# Swapping side chains in a minibinder for a Rummeliibacillus VOC family protein

The target, a VOC family protein from Rummeliibacillus: MHLLSSVSVLLVSDIELARLFYQTVLSCHEVDGILFRRDCGLAIKLVQAEKIEDVKPNRNLWNVFSYVEDEERLDKLFHEAKAHGALFAYYPKIREIGDEKLKEFAIRDLDGYLIGFGLAIER

The starting minibinder: MLERLLKGAKFKRYFSDEDLAYLTFRNPGPKRYLVLAKDLEEGEIRLRIFRPGGSSRIIPIPPPKDPRPFLERQYDRFRFEAKEAA

Predicted structure:
Amino acid sequence: MHLLSSVSVLLVSDIELARLFYQTVLSCHEVDGILFRRDCGLAIKLVQAEKIEDVKPNRNLWNVFSYVEDEERLDKLFHEAKAHGALFAYYPKIREIGDEKLKEFAIRDLDGYLIGFGLAIER
Amino acid sequence: MLERLLKGAKFKRYFSDEDLAYLTFRNPGPKRYLVLAKDLEEGEIRLRIFRPGGSSRIIPIPPPKDPRPFLERQYDRFRFEAKEAA
């Protein structure tokens, strides 16, 4: 049985520039038109918008959220993104949802898409 | 000094929210993108230059006396120029 995976699709204002952003800020590699970052499971397909006004990122809602396997990997990802000049919507913080705790951070890409990274941590 | 770096560049996009702002230009001669980026919490402005082939550079911009409206003034300036050219 072959498991299917999903790819986040982003409508962008300038696909050439968006590709450069993900390759340089998040160290993504492109394979067959999909931008990947293996160590965090990030997979993004970019679509060029015909009209810039059609590019409308959510204000306070992730457009992409990637779960990372452990806290060390999350912290390494944060420091790498910061070293590459990412602008953060928020730095790593603990968010509580009911009885669960999540450690997460988020950046915004050049179109304002919110890209989150996080994991559930033990109680 | 910033005006020299932006000479001939064409406005591409302005994004702004309560946390940060990006003002993006494309230079049609040398195929480069210039992005003024501001972290609204810290108030610093950086110029990031993206080049074909995946390299980029970050140039810190000396802090202006009034940084909040600086990007807005650049956006308004280029918005008028883009509208006039269309």

All structures and binding effects here are computed, and confirming them would take experiments.

## Y22I + D39Q + R51K

Y22I + D39Q + R51K is computed to be strongly unfavorable, so the starting design remains the template. Binder Tyr22, on strand 2, lies against target Leu87, Asp109 and Leu110 and hydrogen-bonds to the Arg108 backbone. Isoleucine lacks its ring and hydroxyl. The other swaps alter marginal contacts, making tyrosine's loss the likeliest cause, though the mutant has no reliable placement to inspect.

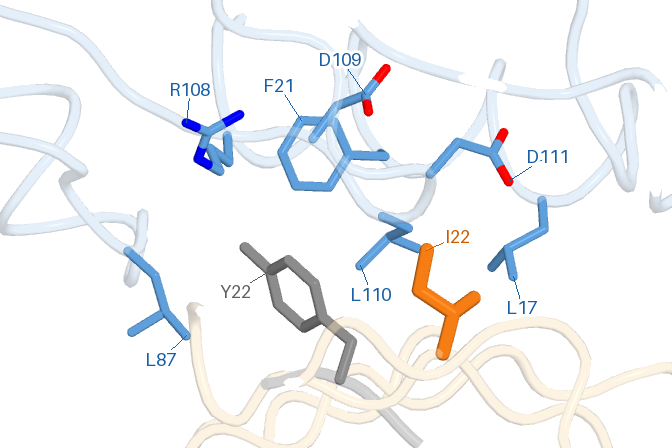
Y22I near target Leu87 and Leu110, with the old side chain gray, the new one orange and target residues blue. Only one of the repeated predictions is pictured each time, with dashes for its possible hydrogen bonds; the discussion ignores those that don't recur across predictions.

## E18W + R48T + I58Q

Predicted affinity falls with E18W + R48T + I58Q. In the template, the binder's loop residue Glu18 pairs with target Arg59, and Arg48 on strand 4 hydrogen-bonds to the target's His84 backbone. Tryptophan has no charge and threonine little reach, so either loss could matter. The mutant's position is uncertain.

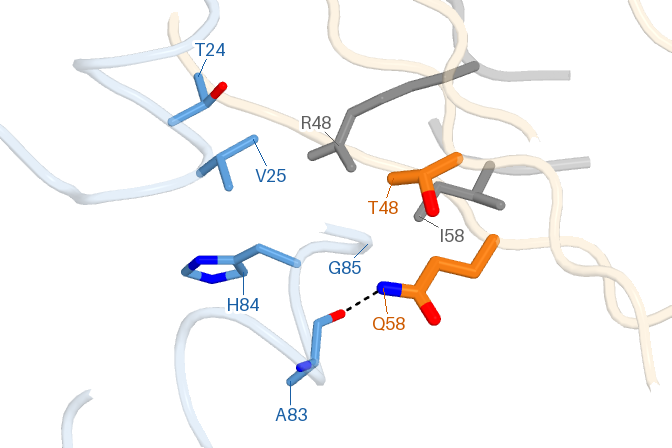
R48T and I58Q near target His84 and Gly85.

## Y33F + K38L + R46Q

The Y33F + K38L + R46Q mutant is more likely to bind, by the model, and becomes the template. On binder strand 3, Tyr33 hydrogen-bonds to target Asp14 and Glu16. Phe33 gives up those bonds and, as the binder shifts, nestles among target Leu17, Leu20, Phe21 and Leu110. A nonpolar ring plausibly suits this greasy patch, although the other swaps, which remove faint contacts, may contribute.

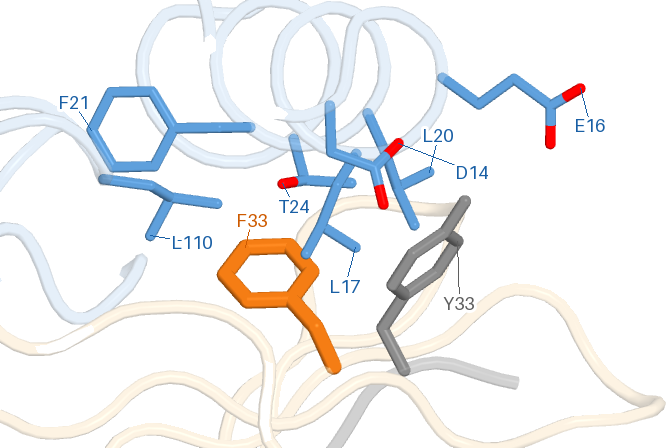
Y33F beside target Leu17, Leu20, Phe21 and Leu110.

## D19N + A82Y

D19N + A82Y leaves predicted affinity essentially unchanged and is not kept. The binder's loop residue 19 only loosens its contact with target Ala89, where charge offers little, and helical position 82 makes no lasting target contact either way.

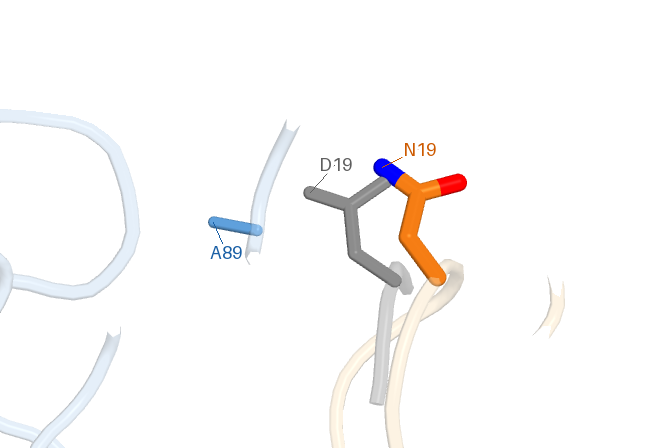
D19N next to target Ala89.

## D17N + E41Y + F50W

With D17N + E41Y + F50W, predicted affinity rises, giving a new template. On binder strand 4, the larger Trp50 keeps phenylalanine's contacts with target Val25 and Gly85, adds Thr24 and hydrogen-bonds to the His84 backbone. The binder's loop position 41, previously idle, now sets a tyrosine against target Tyr90 and Tyr91. Together these gains may outweigh the salt bridge to target Arg108 that binder position 17 loses.

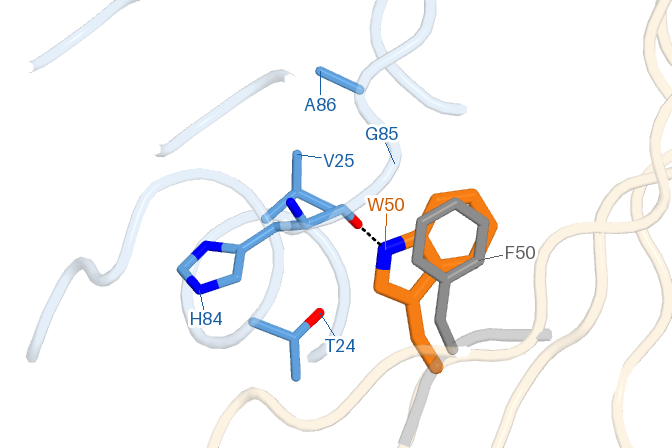
F50W among target Thr24, Val25, His84 and Gly85.

## F15Y + D19N

The model makes F15Y + D19N less likely to bind. Tyr15, on binder strand 1, retains its packing and adds a hydrogen bond to target Arg108. But binder Asp19 forms a salt bridge with that arginine in this template, and neutral asparagine cannot. This may explain why a previously tolerated swap now accompanies a loss.

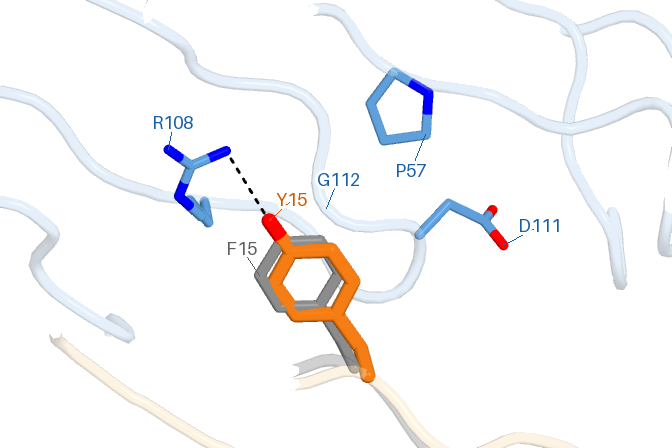
F15Y near target Arg108 and Gly112.

## F15Y + T24S

F15Y + T24S is computed to be favorable and is carried forward as the template. The swapped residues hardly explain why: binder Tyr15 only grazes the target, and Ser24 on strand 2 loses threonine's packing against target Leu110. The benefit may be indirect, since binder Asp19 gains a salt bridge to target Arg59 and binder Arg13 a hydrogen bond to target Ser13.

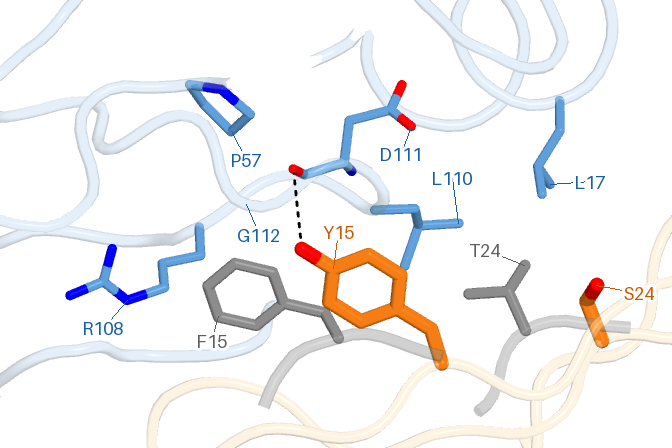
F15Y and T24S with target Leu17, Leu110 and Gly112.

## E18Y + R32Q + F33W

Predicted affinity falls sharply for E18Y + R32Q + F33W, with no dependable binding geometry. Binder loop positions 18 and 32 scarcely engage the target, whereas Phe33 fits against target Glu16, Leu17 and Leu20. Tryptophan may be too bulky there.

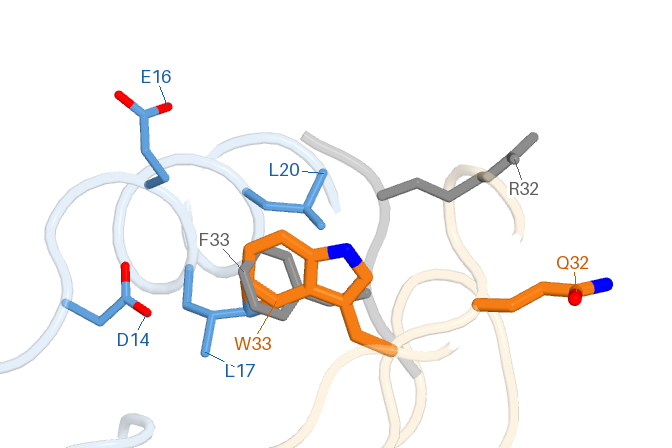
F33W and R32Q near target Glu16, Leu17 and Leu20.

## R13Y + S16E + P60Y

R13Y + S16E + P60Y is far less likely to bind, by the model, which cannot place it confidently. Only Arg13, on binder strand 1, has steady target contacts to lose: a hydrogen bond to Ser13 and a salt bridge with Asp111. Tyrosine cannot replace that charge pairing.

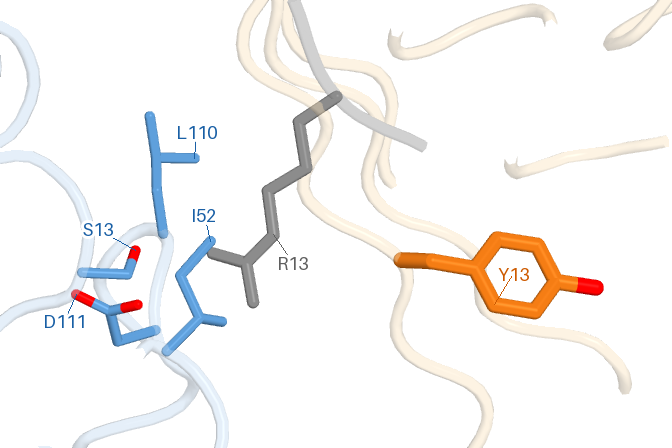
R13Y beside target Ser13 and Asp111.

## F11N + R13Y + Y41L

The computed effect of F11N + R13Y + Y41L is very unfavorable, and no clear complex emerges. Binder Phe11 has no steady target contact, but the mutant again sacrifices Arg13, along with the Tyr41 ring that rests on target Tyr90 and Tyr91. Both losses could count.

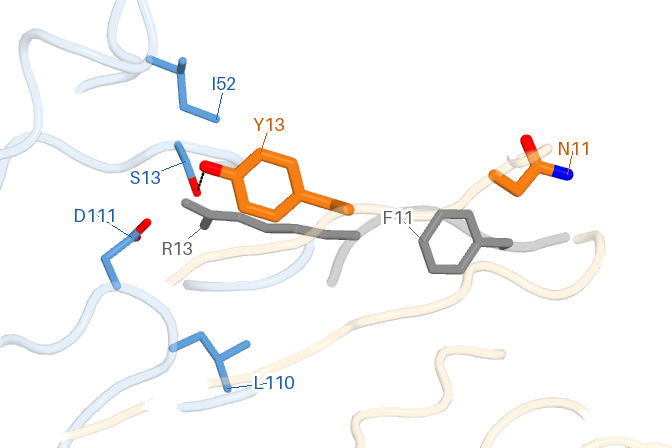
R13Y and F11N near target Ser13 and Asp111.

## R13A + R26Y + R51Q

R13A + R26Y + R51Q brings a large fall in predicted affinity. Binder Tyr26, on strand 2, gains contacts with target Asp14 and Ile52, and position 51 stays peripheral. However, Ala13 loses arginine's contacts, and the binder shifts, breaking its Asp19 salt bridges. The new contacts apparently cannot compensate.

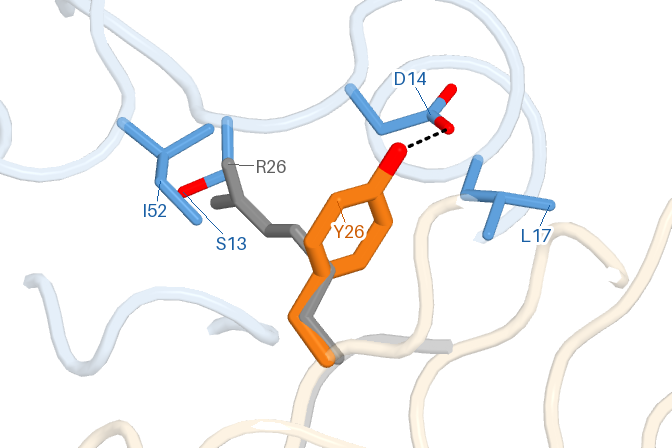
R26Y near target Asp14 and Ile52.

## Y15T + V35T + A37V

By the model, Y15T + V35T + A37V is much less likely to bind. On binder strand 3, Val35 touches target Leu110 and Ala37 touches target Leu87. Threonine brings a hydroxyl to a nonpolar contact, and valine may crowd alanine's space. With Tyr15 also replaced and the placement unresolved, the cause stays open.

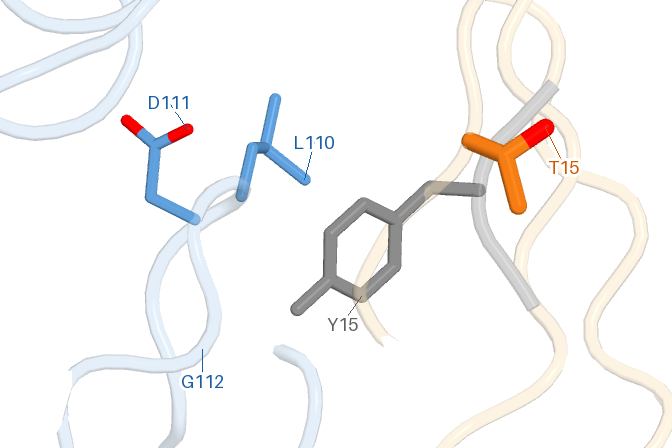
Y15T near target Leu110, Asp111 and Gly112.

## K12V + N17D

For K12V + N17D, predicted affinity falls steeply. Locally, both strand 1 swaps look useful: binder Val12 meets target Asp14 and Leu17, and binder Asp17 regains its salt bridge with target Arg108. Yet binder Asp19 loses its bridge to target Arg59, and binder Arg13 its bond to target Ser13. Neighboring aspartates might compete, but the contacts do not fully explain so large a drop.

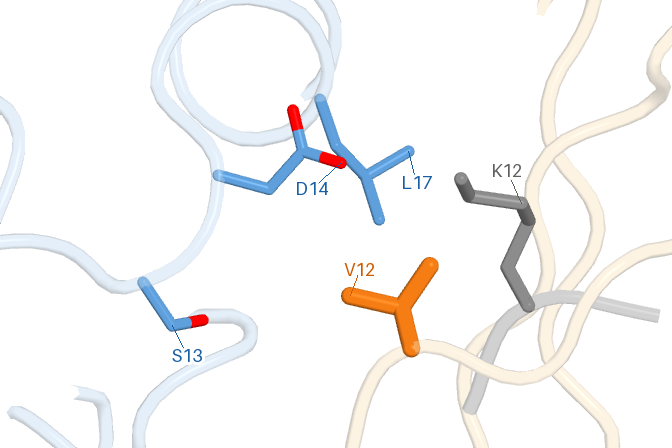
K12V beside target Asp14 and Leu17.

## E18W + R48L + P52L

E18W + R48L + P52L proves highly unfavorable in the calculation. The binder docks differently, its Leu48 against target Leu87 and Arg108, its loop residue Leu52 against target Leu20, Phe21 and Thr24, and its Trp18 barely involved. Leucine cannot make the hydrogen bond from binder Arg48 to the target's Gly85 backbone, which may help hold the template in register.

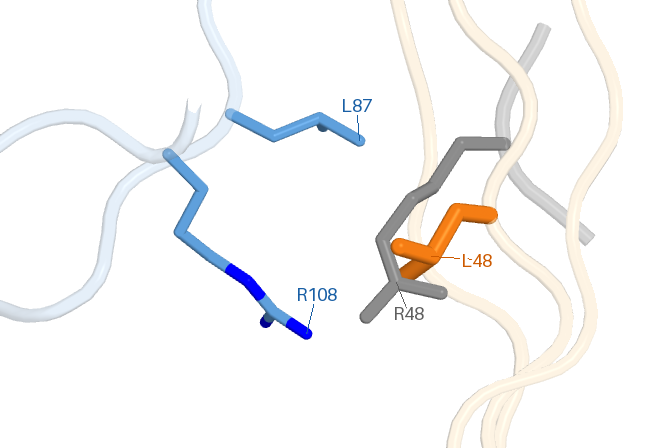
R48L near target Leu87 and Arg108.

## R13Y + D19N

Binding becomes far less likely with R13Y + D19N, according to the model, which finds no convincing arrangement. These swaps neutralize the binder's partners for target Asp111, Arg59 and Arg108, probably dismantling the charged side of the interface.

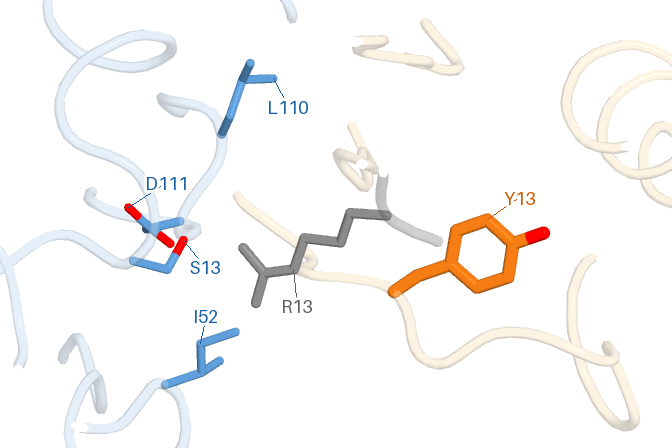
R13Y with target Ser13, Ile52 and Asp111.

## R13Y + Y22I

Predicted affinity drops heavily for R13Y + Y22I, again without a trustworthy placement. Besides Arg13, the binder loses Tyr22, which in this template packs against target Leu110 and hydrogen-bonds to its backbone. Both swaps recur in poor mutants, though neither is tested alone.

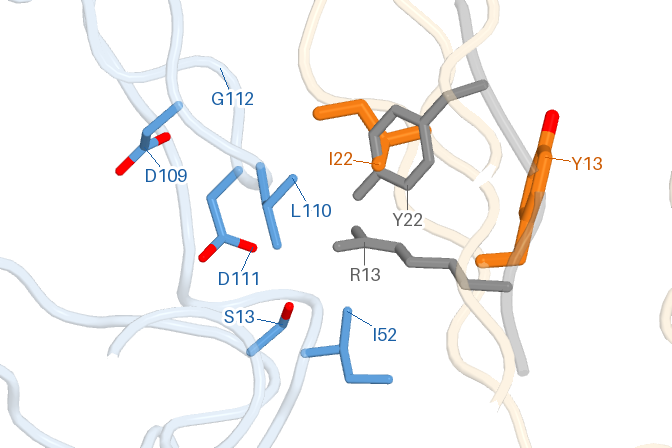
Y22I and R13Y near target Ser13, Leu110 and Asp111.

## L20E + F33H + R48L

The L20E + F33H + R48L mutant is computed to be markedly unfavorable. On binder strand 2, position 20 trades packing on target Leu87 and Leu110 for salt bridges with Arg59 and Arg108, while binder Asp19 loses its own as the pose shifts. The binder's more polar His33 retains only target Leu17, and its Leu48 loses the backbone bond. Nonpolar contact seems to be spent merely to relocate salt bridges.

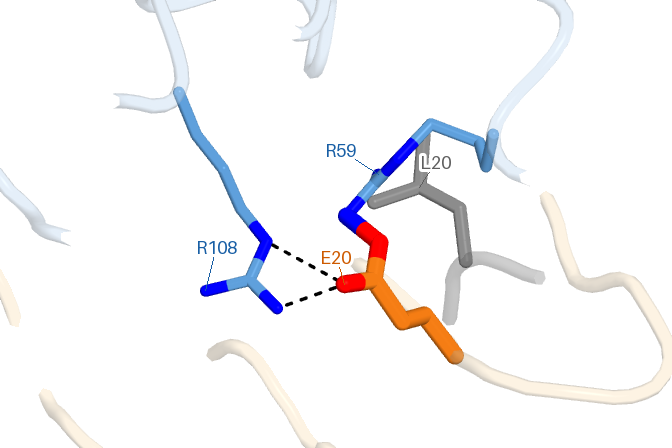
L20E near target Arg59 and Arg108.

## What the target wants

The best design carries F15Y + D17N + T24S + Y33F + K38L + E41Y + R46Q + F50W. It has a confidently modelled interface and is predicted to be far more likely to bind than the start.

Its sequence: MLERLLKGAKFKRYYSNEDLAYLSFRNPGPKRFLVLALDLYEGEIQLRIWRPGGSSRIIPIPPPKDPRPFLERQYDRFRFEAKEAA

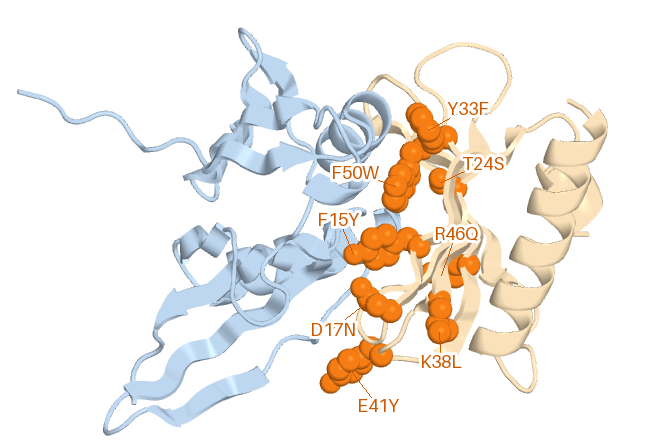
The final complex, with the target pale blue, the binder pale orange and side chains that differ from the start as orange spheres.

The predictions favor a nonpolar center. Binder Phe33 and Trp50 cover the target helix around Leu17 and Leu20, with tryptophan extending to Phe21, Thr24 and Val25. Binder Leu20, Tyr22, Val35 and a small Ala37 cover target Leu87 and Leu110, while binder Tyr41 supplies a ring for target Tyr90 and Tyr91.

Around that center, they favor matched charges: binder Arg13 for target Asp111, binder Asp19 for target Arg59 and Arg108, and binder Glu42 for target Lys82. Hydrogen bonds from binder Tyr22, Arg48 and Trp50 to the target backbone appear to fix the alignment.

They disfavor removing binder Arg13, Tyr22 or Arg48, neutralizing Asp19 once it is paired, placing histidine or tryptophan at 33, and adding acids at 17 or 20 beside Asp19. Because every mutant combines swaps, these preferences for individual positions remain inferences.